A nanobody against a MarR family regulator from Denitratisoma

The target is a MarR family transcriptional regulator from Denitratisoma, or possibly one domain of it. Its binding site spans helices, strands and loops, mixing polar and charged side chains with aromatic and aliphatic ones. The structures and binding effects that follow are inferred by computation, not observed.

Target sequence: MLFANLKRIREFERKNLPFMTSLEDREILLTIGYAQEQGHPVCFKNLTLSMDNLKRFGLGSAATIRRRVMRLIARGALEKYPADHDGRIVYLVLSEKSQRLFARYSGVMTSLYWR

Starting nanobody: QVQLQESGGGLVQAGGSLRLSCAASGSISINNTMGWYRQAPGKEREFVAGIYLNVITNYADSVKGRFTISRDNAKNTVYLQMNSLKPEDTAVYYCAVSRRQIPFSDFSRADRYDYWGQGTQVTVSS

This is the structural model for those sequences.
Amino acid sequence: MLFANLKRIREFERKNLPFMTSLEDREILLTIGYAQEQGHPVCFKNLTLSMDNLKRFGLGSAATIRRRVMRLIARGALEKYPADHDGRIVYLVLSEKSQRLFARYSGVMTSLYWR
Amino acid sequence: QVQLQESGGGLVQAGGSLRLSCAASGSISINNTMGWYRQAPGKEREFVAGIYLNVITNYADSVKGRFTISRDNAKNTVYLQMNSLKPEDTAVYYCAVSRRQIPFSDFSRADRYDYWGQGTQVTVSS
Repeated sequence: MLFANLKRIREFERKNLPFMTSLEDREILLTIGYAQEQGHPVCFKNLTLSMDNLKRFGLGSAATIRRRVMRLIARGALEKYPADHDGRIVYLVLSEKSQRLFARYSGVMTSLYWR
Repeated sequence: QVQLQESGGGLVQAGGSLRLSCAASGSISINNTMGWYRQAPGKEREFVAGIYLNVITNYADSVKGRFTISRDNAKNTVYLQMNSLKPEDTAVYYCAVSRRQIPFSDFSRADRYDYWGQGTQVTVSS
């Protein structure tokens, strides 16, 4: 049942999480979401350090990763939060829309685990 | 079904300091925005400070540099450290929580907060 379940996960992602159809975007969203969940959101100026796994796997240069992040912000998948009014330090978080979609992912995992 | 309880208010001389606490009961997540508001007699409630994810903070201009908001997620508690207090800071201070993630610009909008505490009186004498 392992590969059948893995296939069902991929089908769920394809249907319900269109901005997660690339390996690069998926890793970016998971990295940002994990950091957010831990209460230590990714800082935009440290984006390259936070995405070190993407660079290790050859999934993009620093410039490419930044470009993908800006596109994900434009699509409403990510949001920028300034640390103060003048915005010198900027944090990245998942949008509420993205978090609602990832919550459905939790439901899919529970279904596979407790069948 | 969040209940909020403020504490730490009192009487203090101008130039003094106070630390307010707000303990939350019920289900609160890291994604909730927590804030402090205040209301002086005869005035509308005004924004003081807001905090999200421990590090994303916003302050009213009138308190910037004097007040510091912080949060302990393990205790579901938000704090307001108030230094260099002025008589103009005299008010009832309210804790507030938004159950939804709100944009940074909305930290100062009272209608974005779903739960409110009873308030704690802060009085700054000259």

Numbering runs sequentially along each chain, not by an antibody scheme. Swaps are in the nanobody, and three-letter names refer to the target unless marked as the binder's. Each design is made from, and compared with, the best so far, called the baseline.

The first design swaps CDR3 glutamine 101 to proline, proline 103 to arginine and phenylalanine 104 to arginine, and is predicted to impair binding. No reliable pose emerges. The glutamine hydrogen-bonds to Gln36, Glu79, Tyr81, Gln99 and the Leu94 backbone, which proline cannot do. Losing the phenylalanine ring against Tyr81 and Pro82 may also matter.

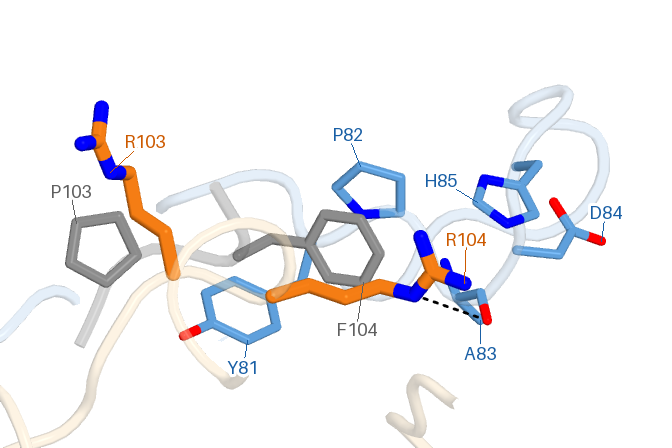
Proline 103 and phenylalanine 104 to arginine near Tyr81 and Pro82, with old side chains gray, new ones orange and target residues blue. Dashes in these pictures mark polar contacts in a single prediction; the description keeps to bonds found in a majority of the models.

In CDR2, tyrosine 52 to serine, asparagine 58 to tyrosine and tyrosine 59 to glutamate together score below the baseline, leaving the pose uncertain. Serine is probably too short to copy tyrosine 52, which bonds to Gln36 and rests on Tyr81. The other swaps alter residues that bond to His85.

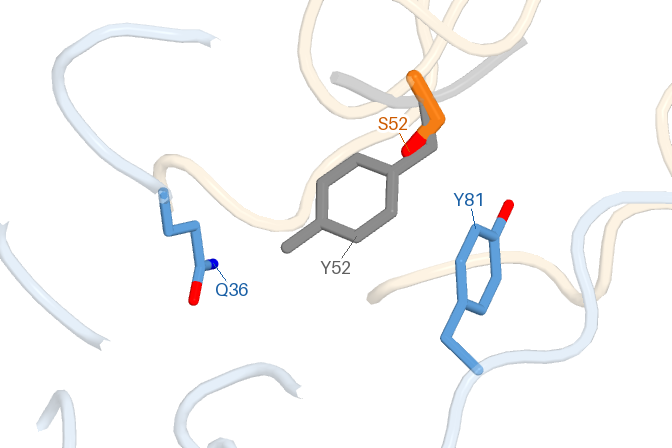
Tyrosine 52 to serine, with Gln36 and Tyr81.

Phenylalanine 104 to methionine scores about level with the baseline. Packing moves from Tyr81 and Pro82 to Ala83 and Asp84, and the residue's backbone bonds to Tyr81. The binder loses contacts with His85 but gains them with Gly39, so the ring appears dispensable.

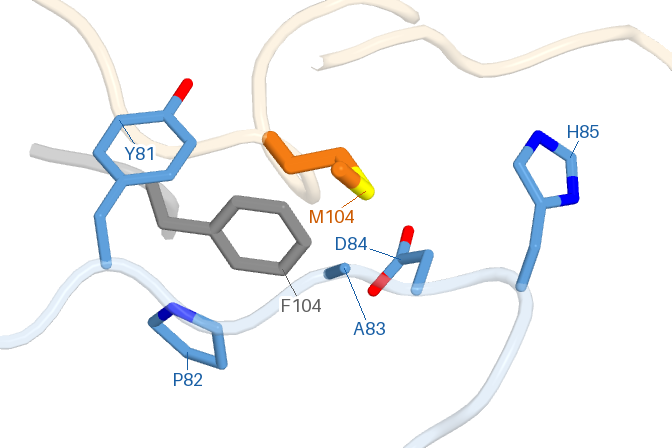
Phenylalanine 104 to methionine, beside Tyr81 through His85.

With phenylalanine 104 to glutamate, predicted binding hardly changes. In a shifted pose, glutamate bonds to Tyr81 through its backbone, and also to His85 and the Asp84 backbone. Repulsion from the nearby Asp84 carboxylate may offset these gains.

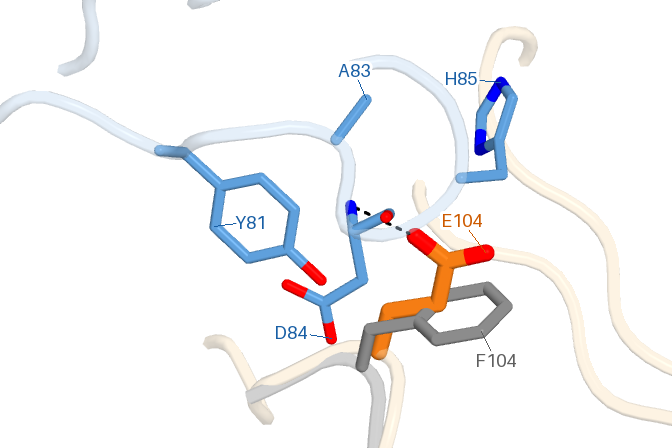
Phenylalanine 104 to glutamate near Asp84 and His85, with the old binder overlaid on the new pose.

Swapping isoleucine 30 to valine in CDR1, leucine 53 to methionine in CDR2 and isoleucine 102 to tryptophan in CDR3 makes the modelled interaction much weaker. The original residues touch Gly39, pack against Gln36 and Pro41, and make a backbone bond to Tyr81, respectively. Bulky tryptophan might disturb that bond, but without a dependable pose the cause stays open.

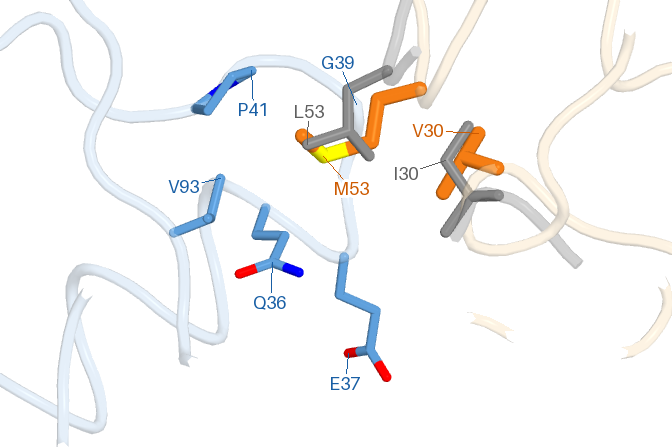
Isoleucine 30 to valine and leucine 53 to methionine, with Gln36, Gly39 and Pro41.

Asparagine 31 to tyrosine in CDR1, with valine 55 to aspartate and tyrosine 59 to leucine in CDR2, scores far below the baseline. The pose is unresolved. A large ring replaces a small amide bonded to Gln36 and Gln99, and a charge replaces valine against Pro41 and Tyr91, where shedding water would probably be costly.

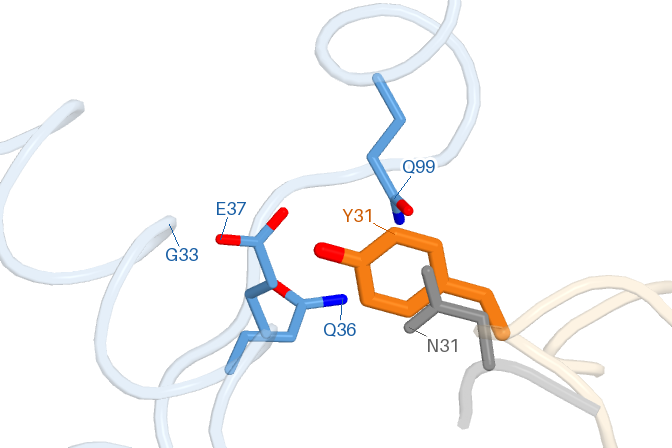
Asparagine 31 to tyrosine near Gln36 and Gln99, overlaid on the earlier pose.

Asparagine 31 to glycine, asparagine 58 to aspartate and phenylalanine 104 to isoleucine leave the modelled interaction much as it is. Glycine makes no lasting contact, aspartate keeps the His85 bond, and isoleucine lies against Asp84 with its backbone bonded to Tyr81. The bonds of asparagine 31 seem expendable, perhaps because CDR2 gains contacts with Gly39.

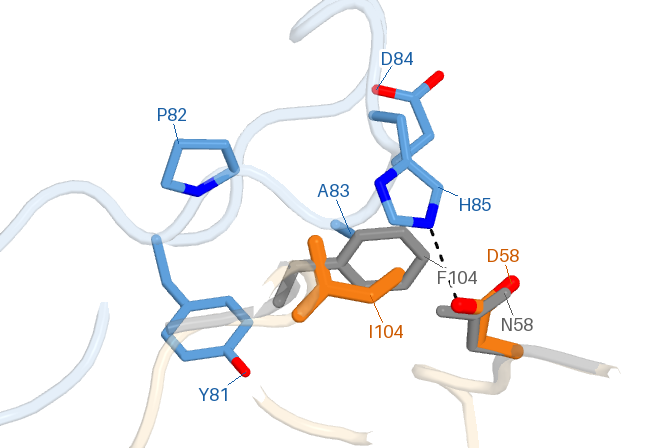
Asparagine 58 to aspartate and phenylalanine 104 to isoleucine near Asp84 and His85, with the old binder overlaid.

Leucine 53 to tryptophan, isoleucine 102 to leucine and phenylalanine 104 to isoleucine are predicted to impair binding severely. No trustworthy pose results. Isoleucine 104 is tolerated in the previous design, so suspicion falls on the other swaps, particularly a tryptophan that may not fit against Gln36 and Pro41.

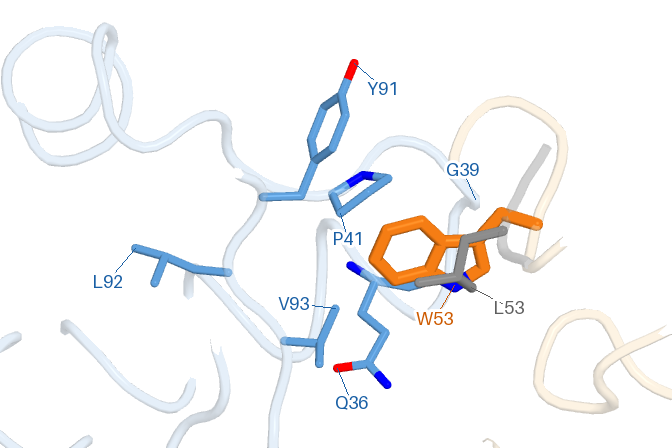
Leucine 53 to tryptophan near Gln36 and Pro41, overlaid on the earlier pose.

The modelled interaction gets weaker with glutamine 101 to leucine, isoleucine 102 to serine and phenylalanine 104 to leucine. As the pose shifts, leucine 101 trades the glutamine's polar network for packing on Glu96 and Gln99 and a backbone bond to Gln99. The backbone bond to Tyr81 passes from position 102 to 104. Nonpolar packing seems a poor substitute at 101, although that swap is not isolated.

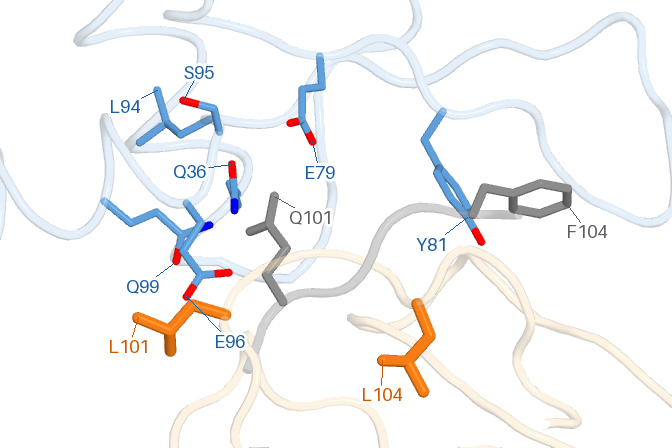
Glutamine 101 and phenylalanine 104 to leucine, with Tyr81, Glu96 and Gln99.

Tyrosine 52 to leucine, tyrosine 59 to leucine and proline 103 to glutamine are predicted to improve binding, and all enter the baseline. Leucine 52 gives up the Gln36 bond but still packs against Tyr81. Position 59 releases His85, and glutamine 103 only grazes the target. The binder's Leu53 and Asn54 settle against Gly39, but similar contacts arise in designs that score no higher, so the gain is not clearly explained.

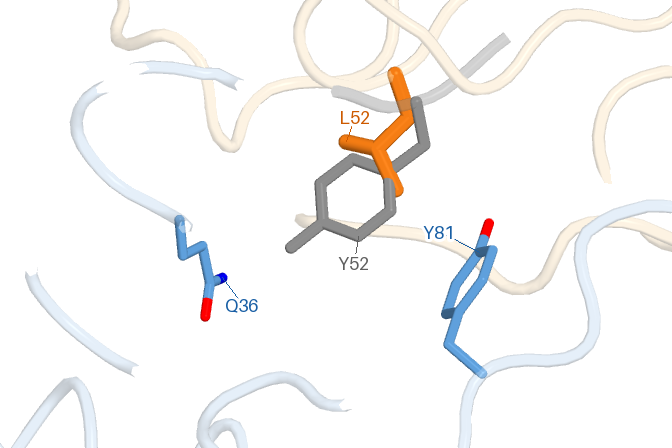
Tyrosine 52 to leucine, with Gln36 and Tyr81.

Arginine 100 to asparagine, in CDR3, makes little difference to predicted binding. A salt bridge with Glu96 gives way to a glancing contact. The ion pair apparently contributes little, as is common when water competes for both charges.

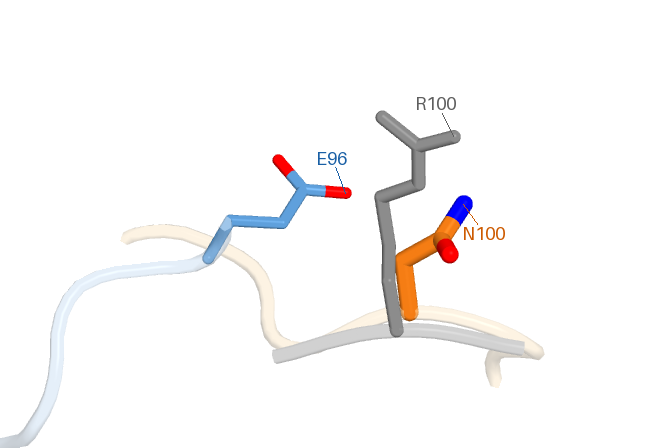
Arginine 100 to asparagine, beside Glu96.

Isoleucine 56 to leucine, alone in CDR2, scores far below the baseline. Isoleucine nestles against Tyr81, Ala83 and Tyr91, whereas leucine yields no convincing pose. These isomers differ in where they branch, which suggests that this patch selects for shape as well as hydrophobicity.

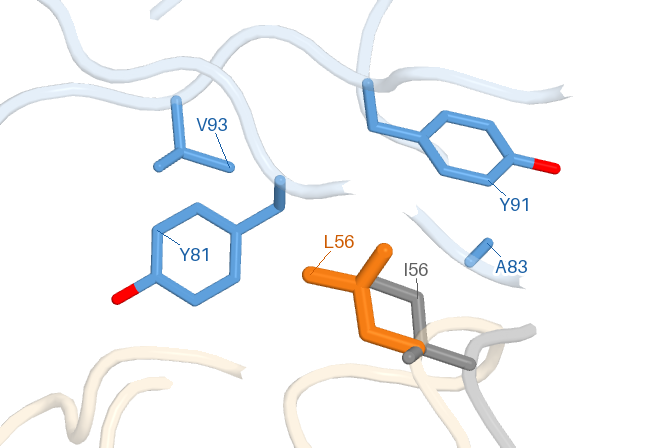
Isoleucine 56 to leucine, among Tyr81, Ala83, Tyr91 and Val93.

Glutamine 101 to arginine makes the modelled interaction stronger and is carried forward. In the baseline, glutamine bonds to Gln36 and Gln99. Arginine keeps the Gln99 bond, forms a salt bridge with Glu79, packs against Tyr81 and Val93, and bonds to the Leu94 backbone and, through its own backbone, to Glu96. Its length and positive, hydrogen-donating tip appear well matched to this partly acidic, partly nonpolar surface.

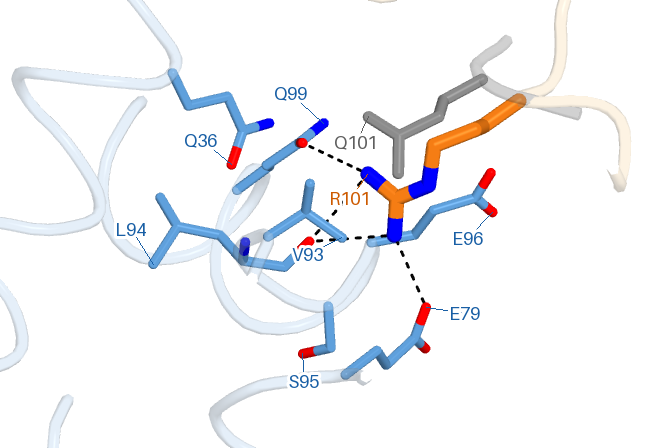
Glutamine 101 to arginine, with Glu79, Val93, Leu94, Glu96 and Gln99.

Leucine 52 to aspartate, leucine 53 to aspartate and arginine 100 to methionine are predicted to impair binding greatly. The model finds no settled pose. Arginine 100 by now only brushes Glu96, so the likelier cause is placing carboxylates where the leucines cover Tyr81, Gln36, Gly39 and Pro41.

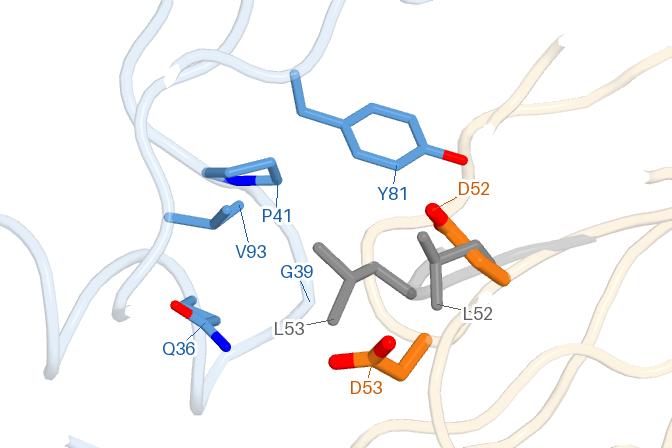
Leucines 52 and 53 to aspartate near Gln36, Pro41 and Tyr81, overlaid on the earlier pose.

Leucine 52 to serine, isoleucine 56 to leucine and arginine 101 to lysine score well below the baseline, a large drop. The pose shifts, and although all three still touch Tyr81, position 56 loses Ala83 and Tyr91. Lysine keeps the Glu79 salt bridge but not arginine's other hydrogen bonds. Leucine 56 is damaging alone, so the lysine's share is unknown.

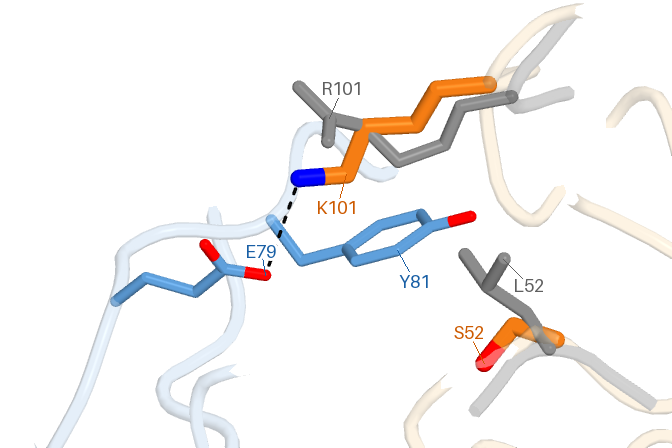
Leucine 52 to serine and arginine 101 to lysine near Glu79 and Tyr81, with the old binder overlaid.

With isoleucine 30 to threonine in CDR1, and phenylalanine 104 to leucine and phenylalanine 107 to tyrosine in CDR3, the modelled interaction gets far weaker. Threonine exchanges packing on Glu37 for a bond to the Gln36 backbone, leucine stops packing against Tyr81, and tyrosine gains a bond to it. CDR2 loses contacts with Gly39 and His40, which may outweigh the new bonds, though this hardly explains so large a loss.

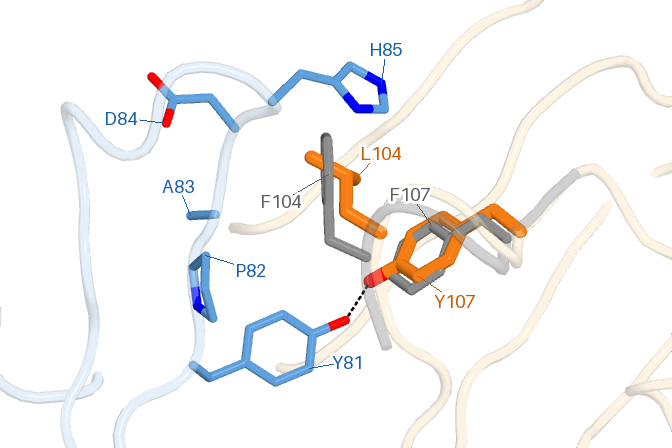
Phenylalanine 104 to leucine and phenylalanine 107 to tyrosine, beside Tyr81 through His85.

Leucine 52 to phenylalanine, asparagine 54 to leucine, isoleucine 102 to valine and glutamine 103 to proline score above the baseline and are kept. Each position retains its contacts: 52, 102 and, faintly, 103 with Tyr81, and 54, in CDR2, with Gly39. The binder's Arg101 adds packing against Glu96. A snugger nonpolar fit or a stiffer CDR3 may help, but the contacts single out no swap.

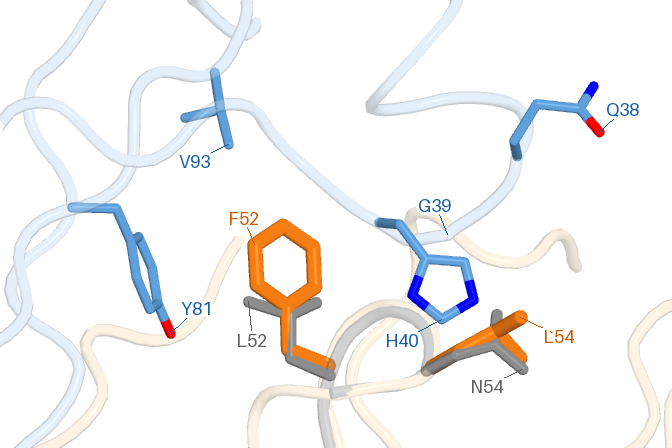
Leucine 52 to phenylalanine and asparagine 54 to leucine, with Gly39, His40 and Tyr81.

This design is the best overall and scores far above the start, with a moderately confident predicted interface. It differs in the binder's Phe52, Leu54, Leu59, Arg101 and Val102, while position 103 has returned to proline.

Final nanobody: QVQLQESGGGLVQAGGSLRLSCAASGSISINNTMGWYRQAPGKEREFVAGIFLLVITNLADSVKGRFTISRDNAKNTVYLQMNSLKPEDTAVYYCAVSRRRVPFSDFSRADRYDYWGQGTQVTVSS

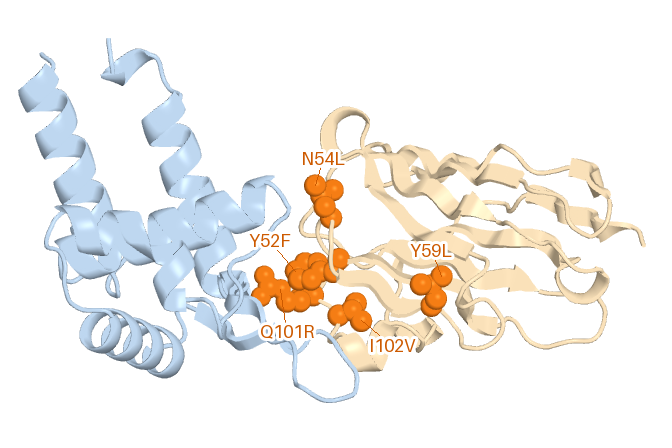
The final complex, with the target pale blue, the binder pale orange and side chains that differ from the start as orange spheres.

The predictions favor a binder built around Tyr81, with phenylalanine at 52 and isoleucine at 56 packed against it, and backbone bonds to it from 102 and 104. They favor arginine at 101, pairing with Glu79 while engaging Val93, Leu94, Glu96 and Gln99. Aliphatic side chains at 53 to 55 suit the surface from Gln36 to Pro41, with the backbone of 54 bonded to Gly39. Position 100 accepts asparagine, and 104 accepts several side chains in the starting background. The clearest thing to avoid is leucine at 56. On evidence from combined swaps only, the predictions also disfavor aspartate at 52, 53 or 55, serine at 52, tryptophan at 53 or 102, and nonpolar residues at 101.